The binder covered a largely helical patch on 2-amino-4-hydroxy-6-hydroxymethyldihydropteridine diphosphokinase from a Chloroflexota bacterium, where exposed hydrophobic side chains lay among charged residues and flanking loops. All structures and binding outcomes described here were predicted by computation, and none was measured in an assay.

Target sequence: MINEAYIGLGSNLGNSLANLEAAIELMRKLAVDVQPSPVYRTSPQGFRNQPPFYNAVCRINTRLTPFLLMEELLGIEAAVGRRRIFQNAPRILDLDILLYNRLVMESPPLVLPHPRMAERLFVLRPLADIAPHITHPVNGLTVSEMLRALGGQDDGMVEVAGTRAN

Starting minibinder, 83 residues: MSEEEFKRRQKEFLSEMLEEVDEMIERVKRQEEFDEELFEQLKELRMIVERYKKKLDGDVDESVEKRVRFMYEMFKWLRDKLN

Predicted complex (target, then binder):
Amino acid sequence: MINEAYIGLGSNLGNSLANLEAAIELMRKLAVDVQPSPVYRTSPQGFRNQPPFYNAVCRINTRLTPFLLMEELLGIEAAVGRRRIFQNAPRILDLDILLYNRLVMESPPLVLPHPRMAERLFVLRPLADIAPHITHPVNGLTVSEMLRALGGQDDGMVEVAGTRAN
Amino acid sequence: MSEEEFKRRQKEFLSEMLEEVDEMIERVKRQEEFDEELFEQLKELRMIVERYKKKLDGDVDESVEKRVRFMYEMFKWLRDKLN
Repeated sequence: MINEAYIGLGSNLGNSLANLEAAIELMRKLAVDVQPSPVYRTSPQGFRNQPPFYNAVCRINTRLTPFLLMEELLGIEAAVGRRRIFQNAPRILDLDILLYNRLVMESPPLVLPHPRMAERLFVLRPLADIAPHITHPVNGLTVSEMLRALGGQDDGMVEVAGTRAN
Repeated sequence: MSEEEFKRRQKEFLSEMLEEVDEMIERVKRQEEFDEELFEQLKELRMIVERYKKKLDGDVDESVEKRVRFMYEMFKWLRDKLN
């Protein structure tokens, strides 16, 4: 069975754009098809010494179950991030499952839909680029509607040139 | 703690989890009303833990705690469903 999942990607350390690109390439090994969004850059507010955040969303079609997918995504985080460093150091890549199909799941290790996706412009903006009409299975709103509900928030988010697919 | 001791403790923890998962799988098989979903979820957890335990023979990174925590949370969730 092929399952449609949406993966949130974030990075703000090292070469963040390269980290996102590497993660997307590794996802191709987990999926029949991978469709990335454009990448967006956001300057942090209130934390002036932090580097900018880079975010994207990816639609994948996979045979993996939600738990197997989550475990594989943790493996990709390690492969791109800090697999060669044992001691505590900042993570450079975060991968989250946003949606898996119409599944609503409240398990402690994995909550679907992602509990914060409807509140996050850095999720909804790139998600709307690739899937504006899909609906959130709990609140019933389309991605476009959720994006509009956040309104005119100006967080300094800018699409990174050259990252929009075709 | 040395990297070797850390790996050993994580492998031991995961081995104990596998033993409990195997016991839970046998309990599900013996139940009057077979819970196919729980059975498949336990087999999935078993596969995830076993795969990762083998990966601990190689180099480790900062993700070990996060990945082991994910497995343990899944384990607790499934144990609660059985009890």

The binder's second helix lay along target Thr65, Phe67, Leu68, Glu71 and Glu72. Its third helix stretched from target Leu74 and Glu77 across Phe67 to the loop bearing Ser107, Pro108 and Pro109. Each candidate carried one substitution in the binder and was compared with the baseline, the best design up to that point.

Trp77→Ile was predicted to impair binding severely. The tryptophan, on the third helix, had rested against target Phe67, Ser107 and Pro108, and with isoleucine the binder could not be placed reliably. A shorter, branched side chain probably could not span that surface as a flat ring did.

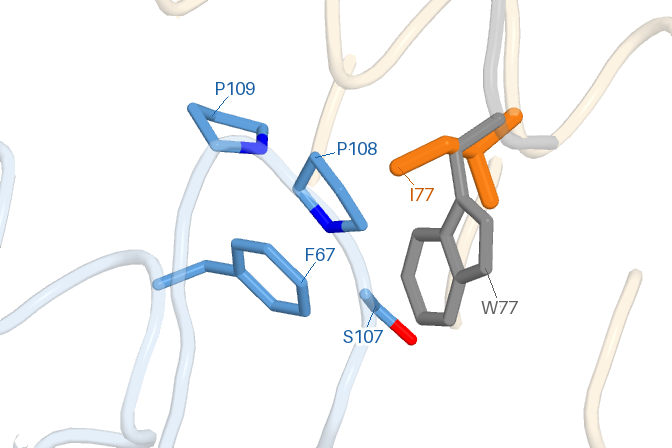
Trp77→Ile beside target Phe67, Ser107, Pro108 and Pro109, with the old side chain gray, the new one orange and target residues blue. In every panel, a dashed line is a polar contact in that particular model; only those that persist from model to model count as bonds in the text.

With Glu62→Gly, predicted binding was essentially unchanged. This third-helix glutamate had only grazed target Arg82, Ile85 and Arg91. Glycine formed a backbone hydrogen bond with target Ile85, and binder Glu3 and Phe6 reached the same loop, without evident benefit.

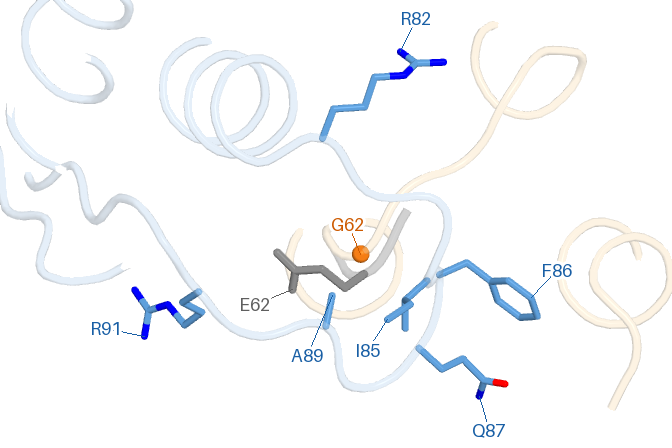
Glu62→Gly near target Arg82, Ile85 and Arg91.

Glu62→Val also left predicted affinity about level. Valine made no lasting contact with the target, which suggested that the glutamate's charge contributed little in this baseline.

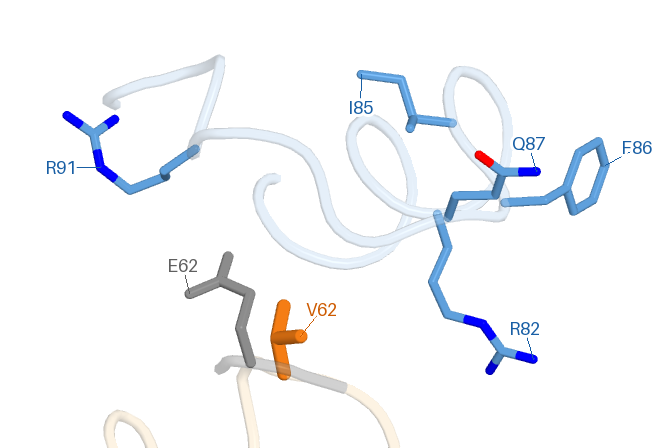
Glu62→Val with target Arg82, Ile85 and Arg91.

Glu62→Asp made no appreciable difference to predicted binding. The shorter acid formed a backbone hydrogen bond with target Arg83, while binder Phe6 and Val60 met target Ile85. The starting design remained the baseline.

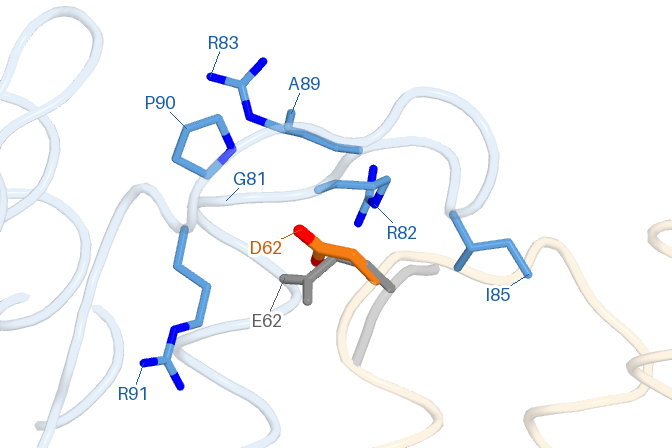
Glu62→Asp alongside target Arg82, Arg83 and Ile85.

For Glu44→Phe, predicted affinity decreased sharply. From the second helix, the glutamate had lain against target Thr65 and Leu68, hydrogen bonding to the threonine and to the leucine's backbone. Phenylalanine offers bulk but no such bonding, which may explain why no dependable binding arrangement emerged.

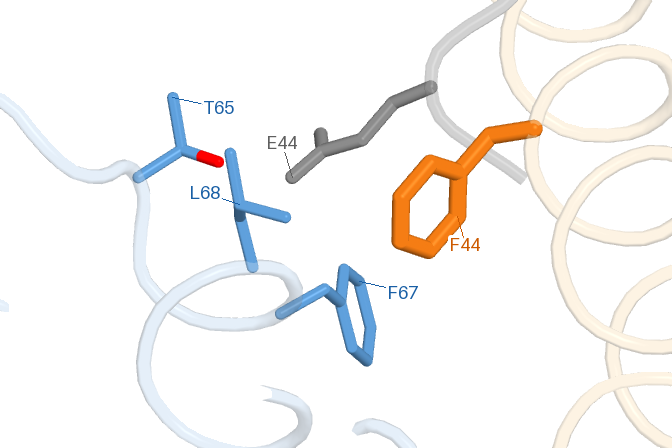
Glu44→Phe next to target Thr65, Phe67 and Leu68.

Predicted binding was about the same after Tyr52→Ile. Both side chains at this second-helix position merely brushed target Glu71, so the ring seemed dispensable. Binder Glu44 lost its contacts with target Leu68 at no apparent cost.

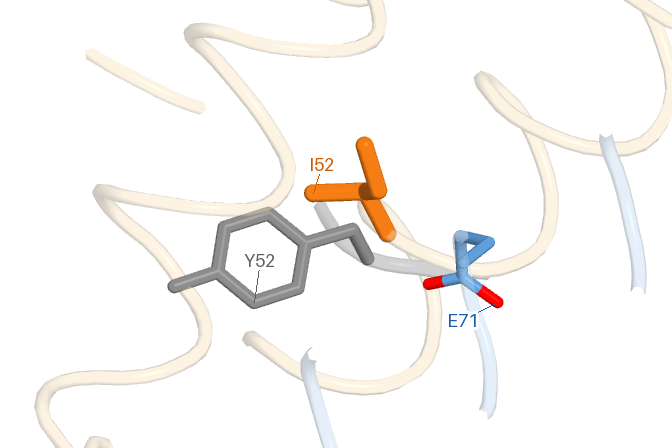
Tyr52→Ile near target Glu71.

Lys81→Arg was predicted to improve binding and became the new baseline. Neither residue, near the end of the third helix, touched the target consistently. Elsewhere, binder Glu3 and Phe6 met target Phe86 and Ile85, and binder Glu44 lost its backbone bond to target Leu68. Similar shifts had appeared in neutral candidates, so the contacts did not explain the gain.

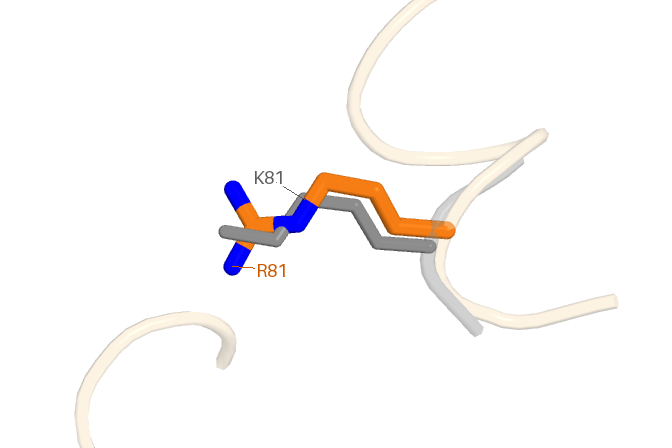
Lys81→Arg, with no target residue near enough to draw.

With Ile48→Val, predicted binding was greatly reduced. Valine still reached target Phe67, Leu68 and Glu71 from the second helix, but its neighbors shifted: binder Glu44 gained contact with target Phe67, while binder Trp77 lost it. Removing one carbon may have loosened a close fit, although the contacts hardly accounted for so large a drop.

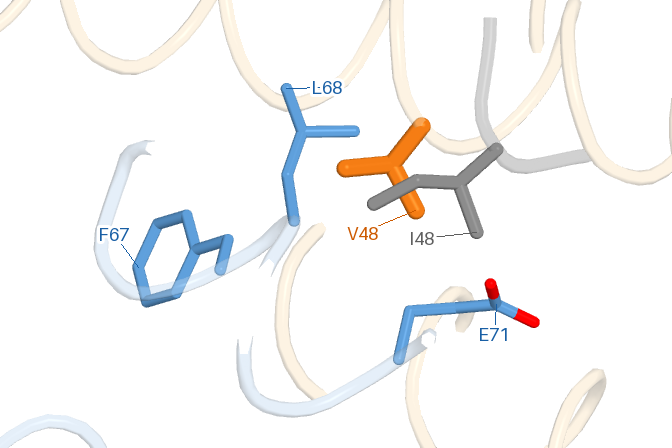
Ile48→Val against target Phe67, Leu68 and Glu71.

Ser63→Asn left predicted binding effectively unchanged. The third-helix serine had rested on target Ala78. Asparagine kept that contact and added hydrogen bonds to target Glu77 and the Leu74 backbone. Such exposed bonds compete with water, perhaps explaining the lack of return.

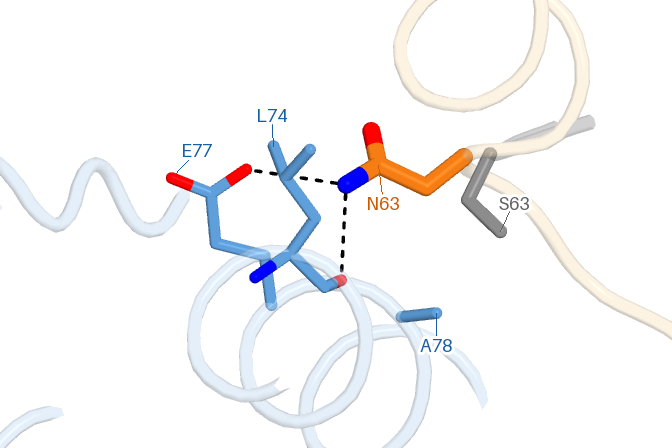
Ser63→Asn with target Leu74, Glu77 and Ala78.

Phe70→Leu caused a steep decrease in predicted affinity. The phenylalanine sat centrally on the third helix, nestled among target Phe67, Met70, Glu71, Leu74 and Pro109. With leucine the complex became uncertain, suggesting that hydrophobicity alone could not replace the ring's size and shape.

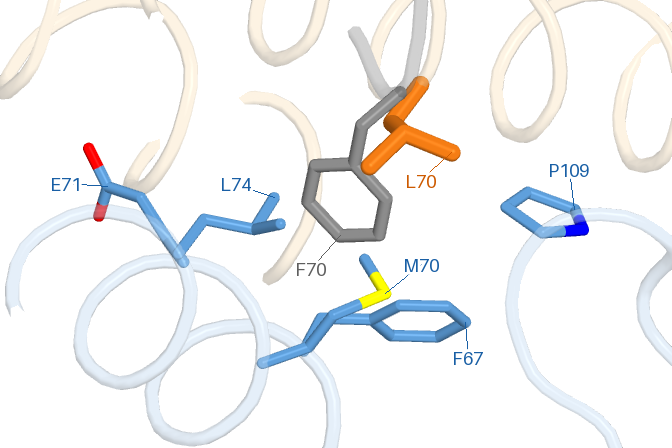
Phe70→Leu amid target Phe67, Met70, Glu71, Leu74 and Pro109.

Arg51→Trp was predicted to impair binding heavily. This second-helix arginine had formed a salt bridge with target Glu72, whereas the tryptophan version found no credible placement. Losing the charge beside an acidic patch, adding a rigid ring, or both could have been responsible.

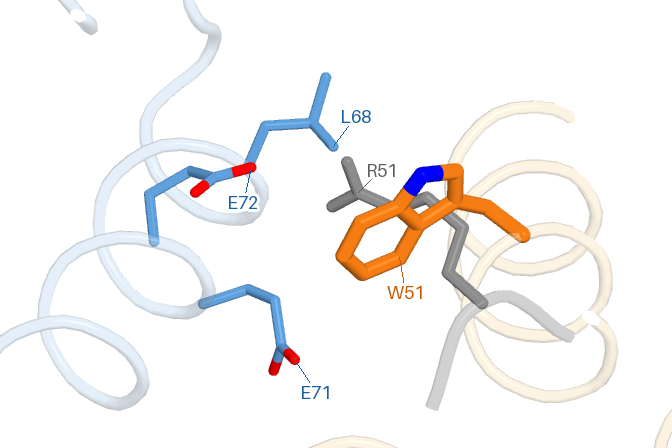
Arg51→Trp beside target Leu68, Glu71 and Glu72.

After Met74→Ile, predicted affinity held roughly steady. Like methionine, isoleucine reached from the third helix to target Phe67 and Pro109, so either hydrophobic side chain appeared adequate. The baseline kept methionine.

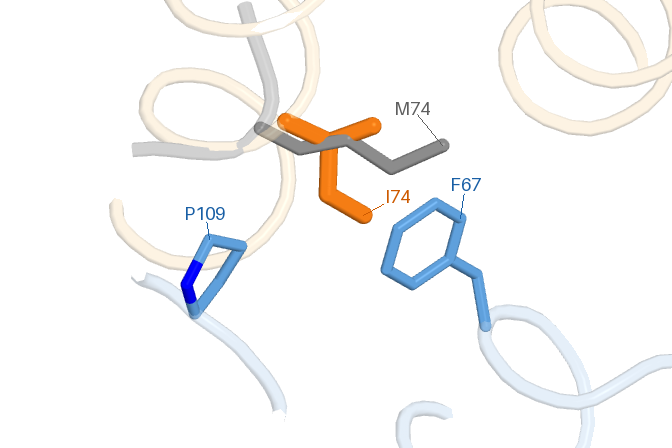
Met74→Ile against target Phe67 and Pro109.

Predicted affinity increased with Asp61→Ile, which joined Arg81 in the baseline. The third-helix aspartate had skimmed target Ala78, Arg83, Arg84 and Ile85, but isoleucine had no persistent partner. Binder Glu3 and Phe6 also left the target loop. An indirect effect on the binder's shape was possible, but no new contact explained the result.

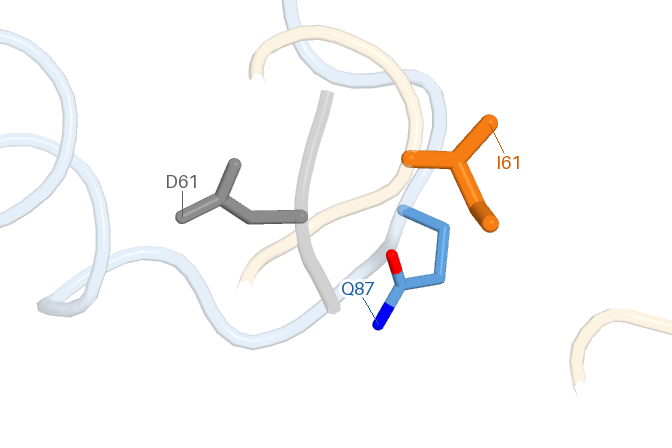
Asp61→Ile near target Gln87, with the old binder laid onto the new pose.

With Phe70→Ile, predicted binding was drastically reduced. The ring's contacts around target Phe67, Met70 and Leu74 gave way to an unreliable complex. Like leucine, isoleucine probably left too much of that space unfilled.

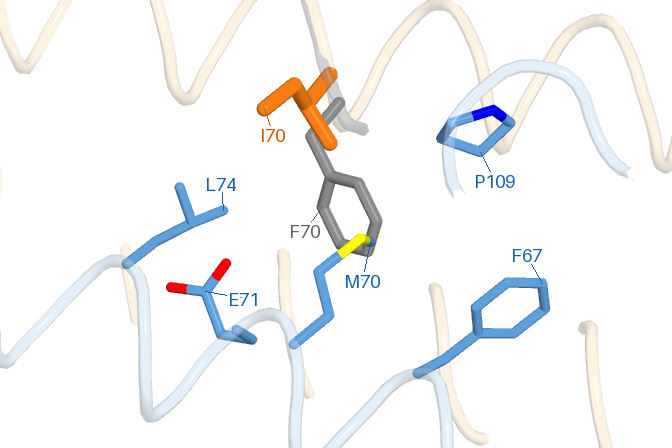
Phe70→Ile among target Phe67, Met70, Glu71, Leu74 and Pro109.

Trp77→Tyr was predicted to improve binding and was carried forward. Tyrosine preserved the contacts with target Phe67, Ser107 and Pro108 and added Pro109. Binder Gln41 also reached target Phe67, and binder Lys66 no longer sat close to the like-charged target Arg91. Given the isoleucine result, the site seemed to suit an aromatic face, which stacks well on prolines, with the narrower ring fitting better.

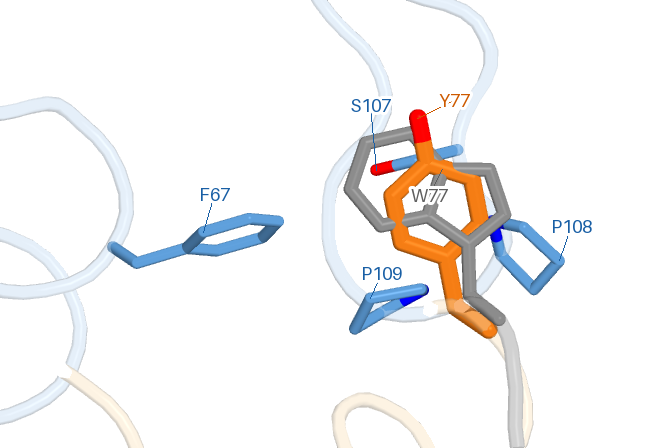
Trp77→Tyr beside target Phe67, Ser107, Pro108 and Pro109.

Phe70→Ile, applied to the updated baseline, again decreased predicted affinity sharply. No trustworthy complex formed without the ring between target Phe67, Leu74 and Pro109, so binder Tyr77 apparently could not compensate.

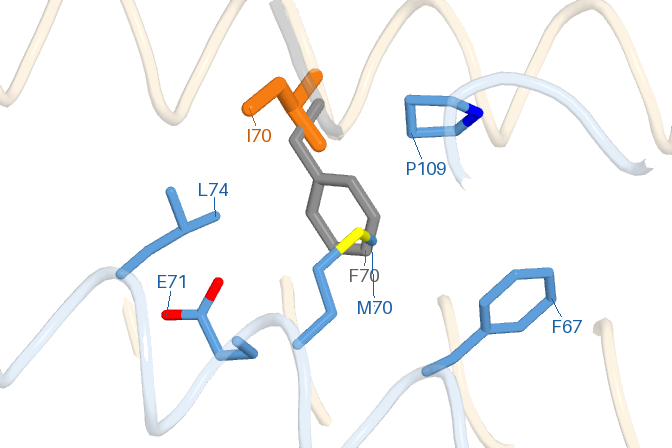
Phe70→Ile with target Phe67, Met70, Glu71, Leu74 and Pro109.

Glu73→Lys had little effect on predicted binding. Both residues leaned on target Pro109 from the third helix. That contact probably relied on the carbon stem they share, making the charge at the tip unimportant.

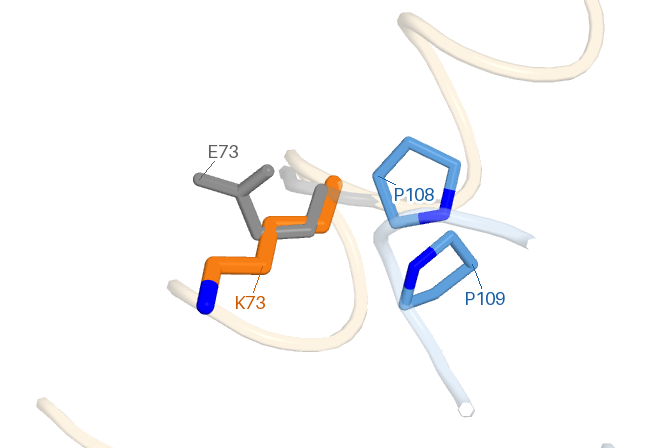
Glu73→Lys next to target Pro108 and Pro109.

Glu62→Gly, made on the current baseline, was predicted to impair binding and was not kept. The glutamate had lightly touched target Arg84, Pro90 and Arg91. Glycine formed a backbone hydrogen bond with target Arg83, binder Glu3 and Phe6 returned to that loop, and binder Ser63 left target Ala78. Because this substitution had been neutral earlier, its cost seemed to depend on the intervening changes, though the contacts did not show how.

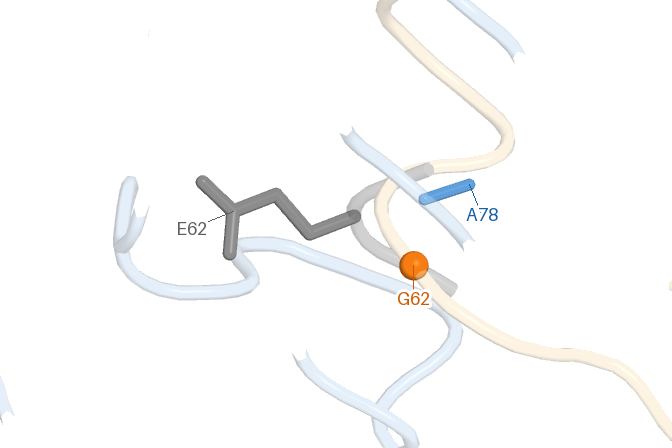
Glu62→Gly with target Ala78, the old binder laid onto the new pose.

The best design overall was Asp61→Ile/Trp77→Tyr/Lys81→Arg. Its predicted binding was greatly improved over the start, and its interface was modelled with confidence.

Final sequence: MSEEEFKRRQKEFLSEMLEEVDEMIERVKRQEEFDEELFEQLKELRMIVERYKKKLDGDVIESVEKRVRFMYEMFKYLRDRLN

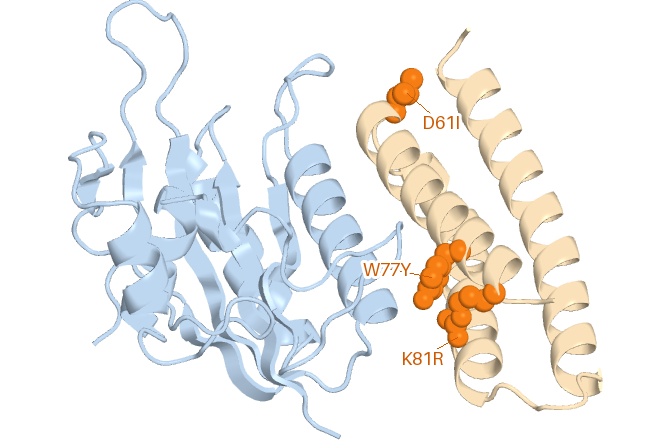
The whole final complex, target pale blue and binder pale orange, with side chains that differ from the start as orange spheres.

For this target, the predictions favored a close hydrophobic fit around its Phe67, Leu68, Leu74 and Pro109. On the binder, that meant phenylalanine at 70, an aromatic residue at 77, preferably tyrosine, isoleucine at 48, and methionine or isoleucine at 74. At the polar rim, they favored keeping binder Glu44 beside target Thr65 and binder Arg51, although its salt bridge was not among the final contacts. Binder Lys66 paired with target Glu77 and Asp94, and binder Arg67 with target Glu71, but neither was varied. Binder Ile61 and Arg81 were favored for unclear reasons, while positions 52, 63 and 73 tolerated the replacements tried.

The predictions argued against aliphatic replacements for the rings at binder positions 70 and 77, a smaller residue at 48, bulky aromatics at 44 or 51, and glycine at 62 in the final background. Extra contacts with the target loop around Arg83 to Gln87 brought no consistent predicted benefit.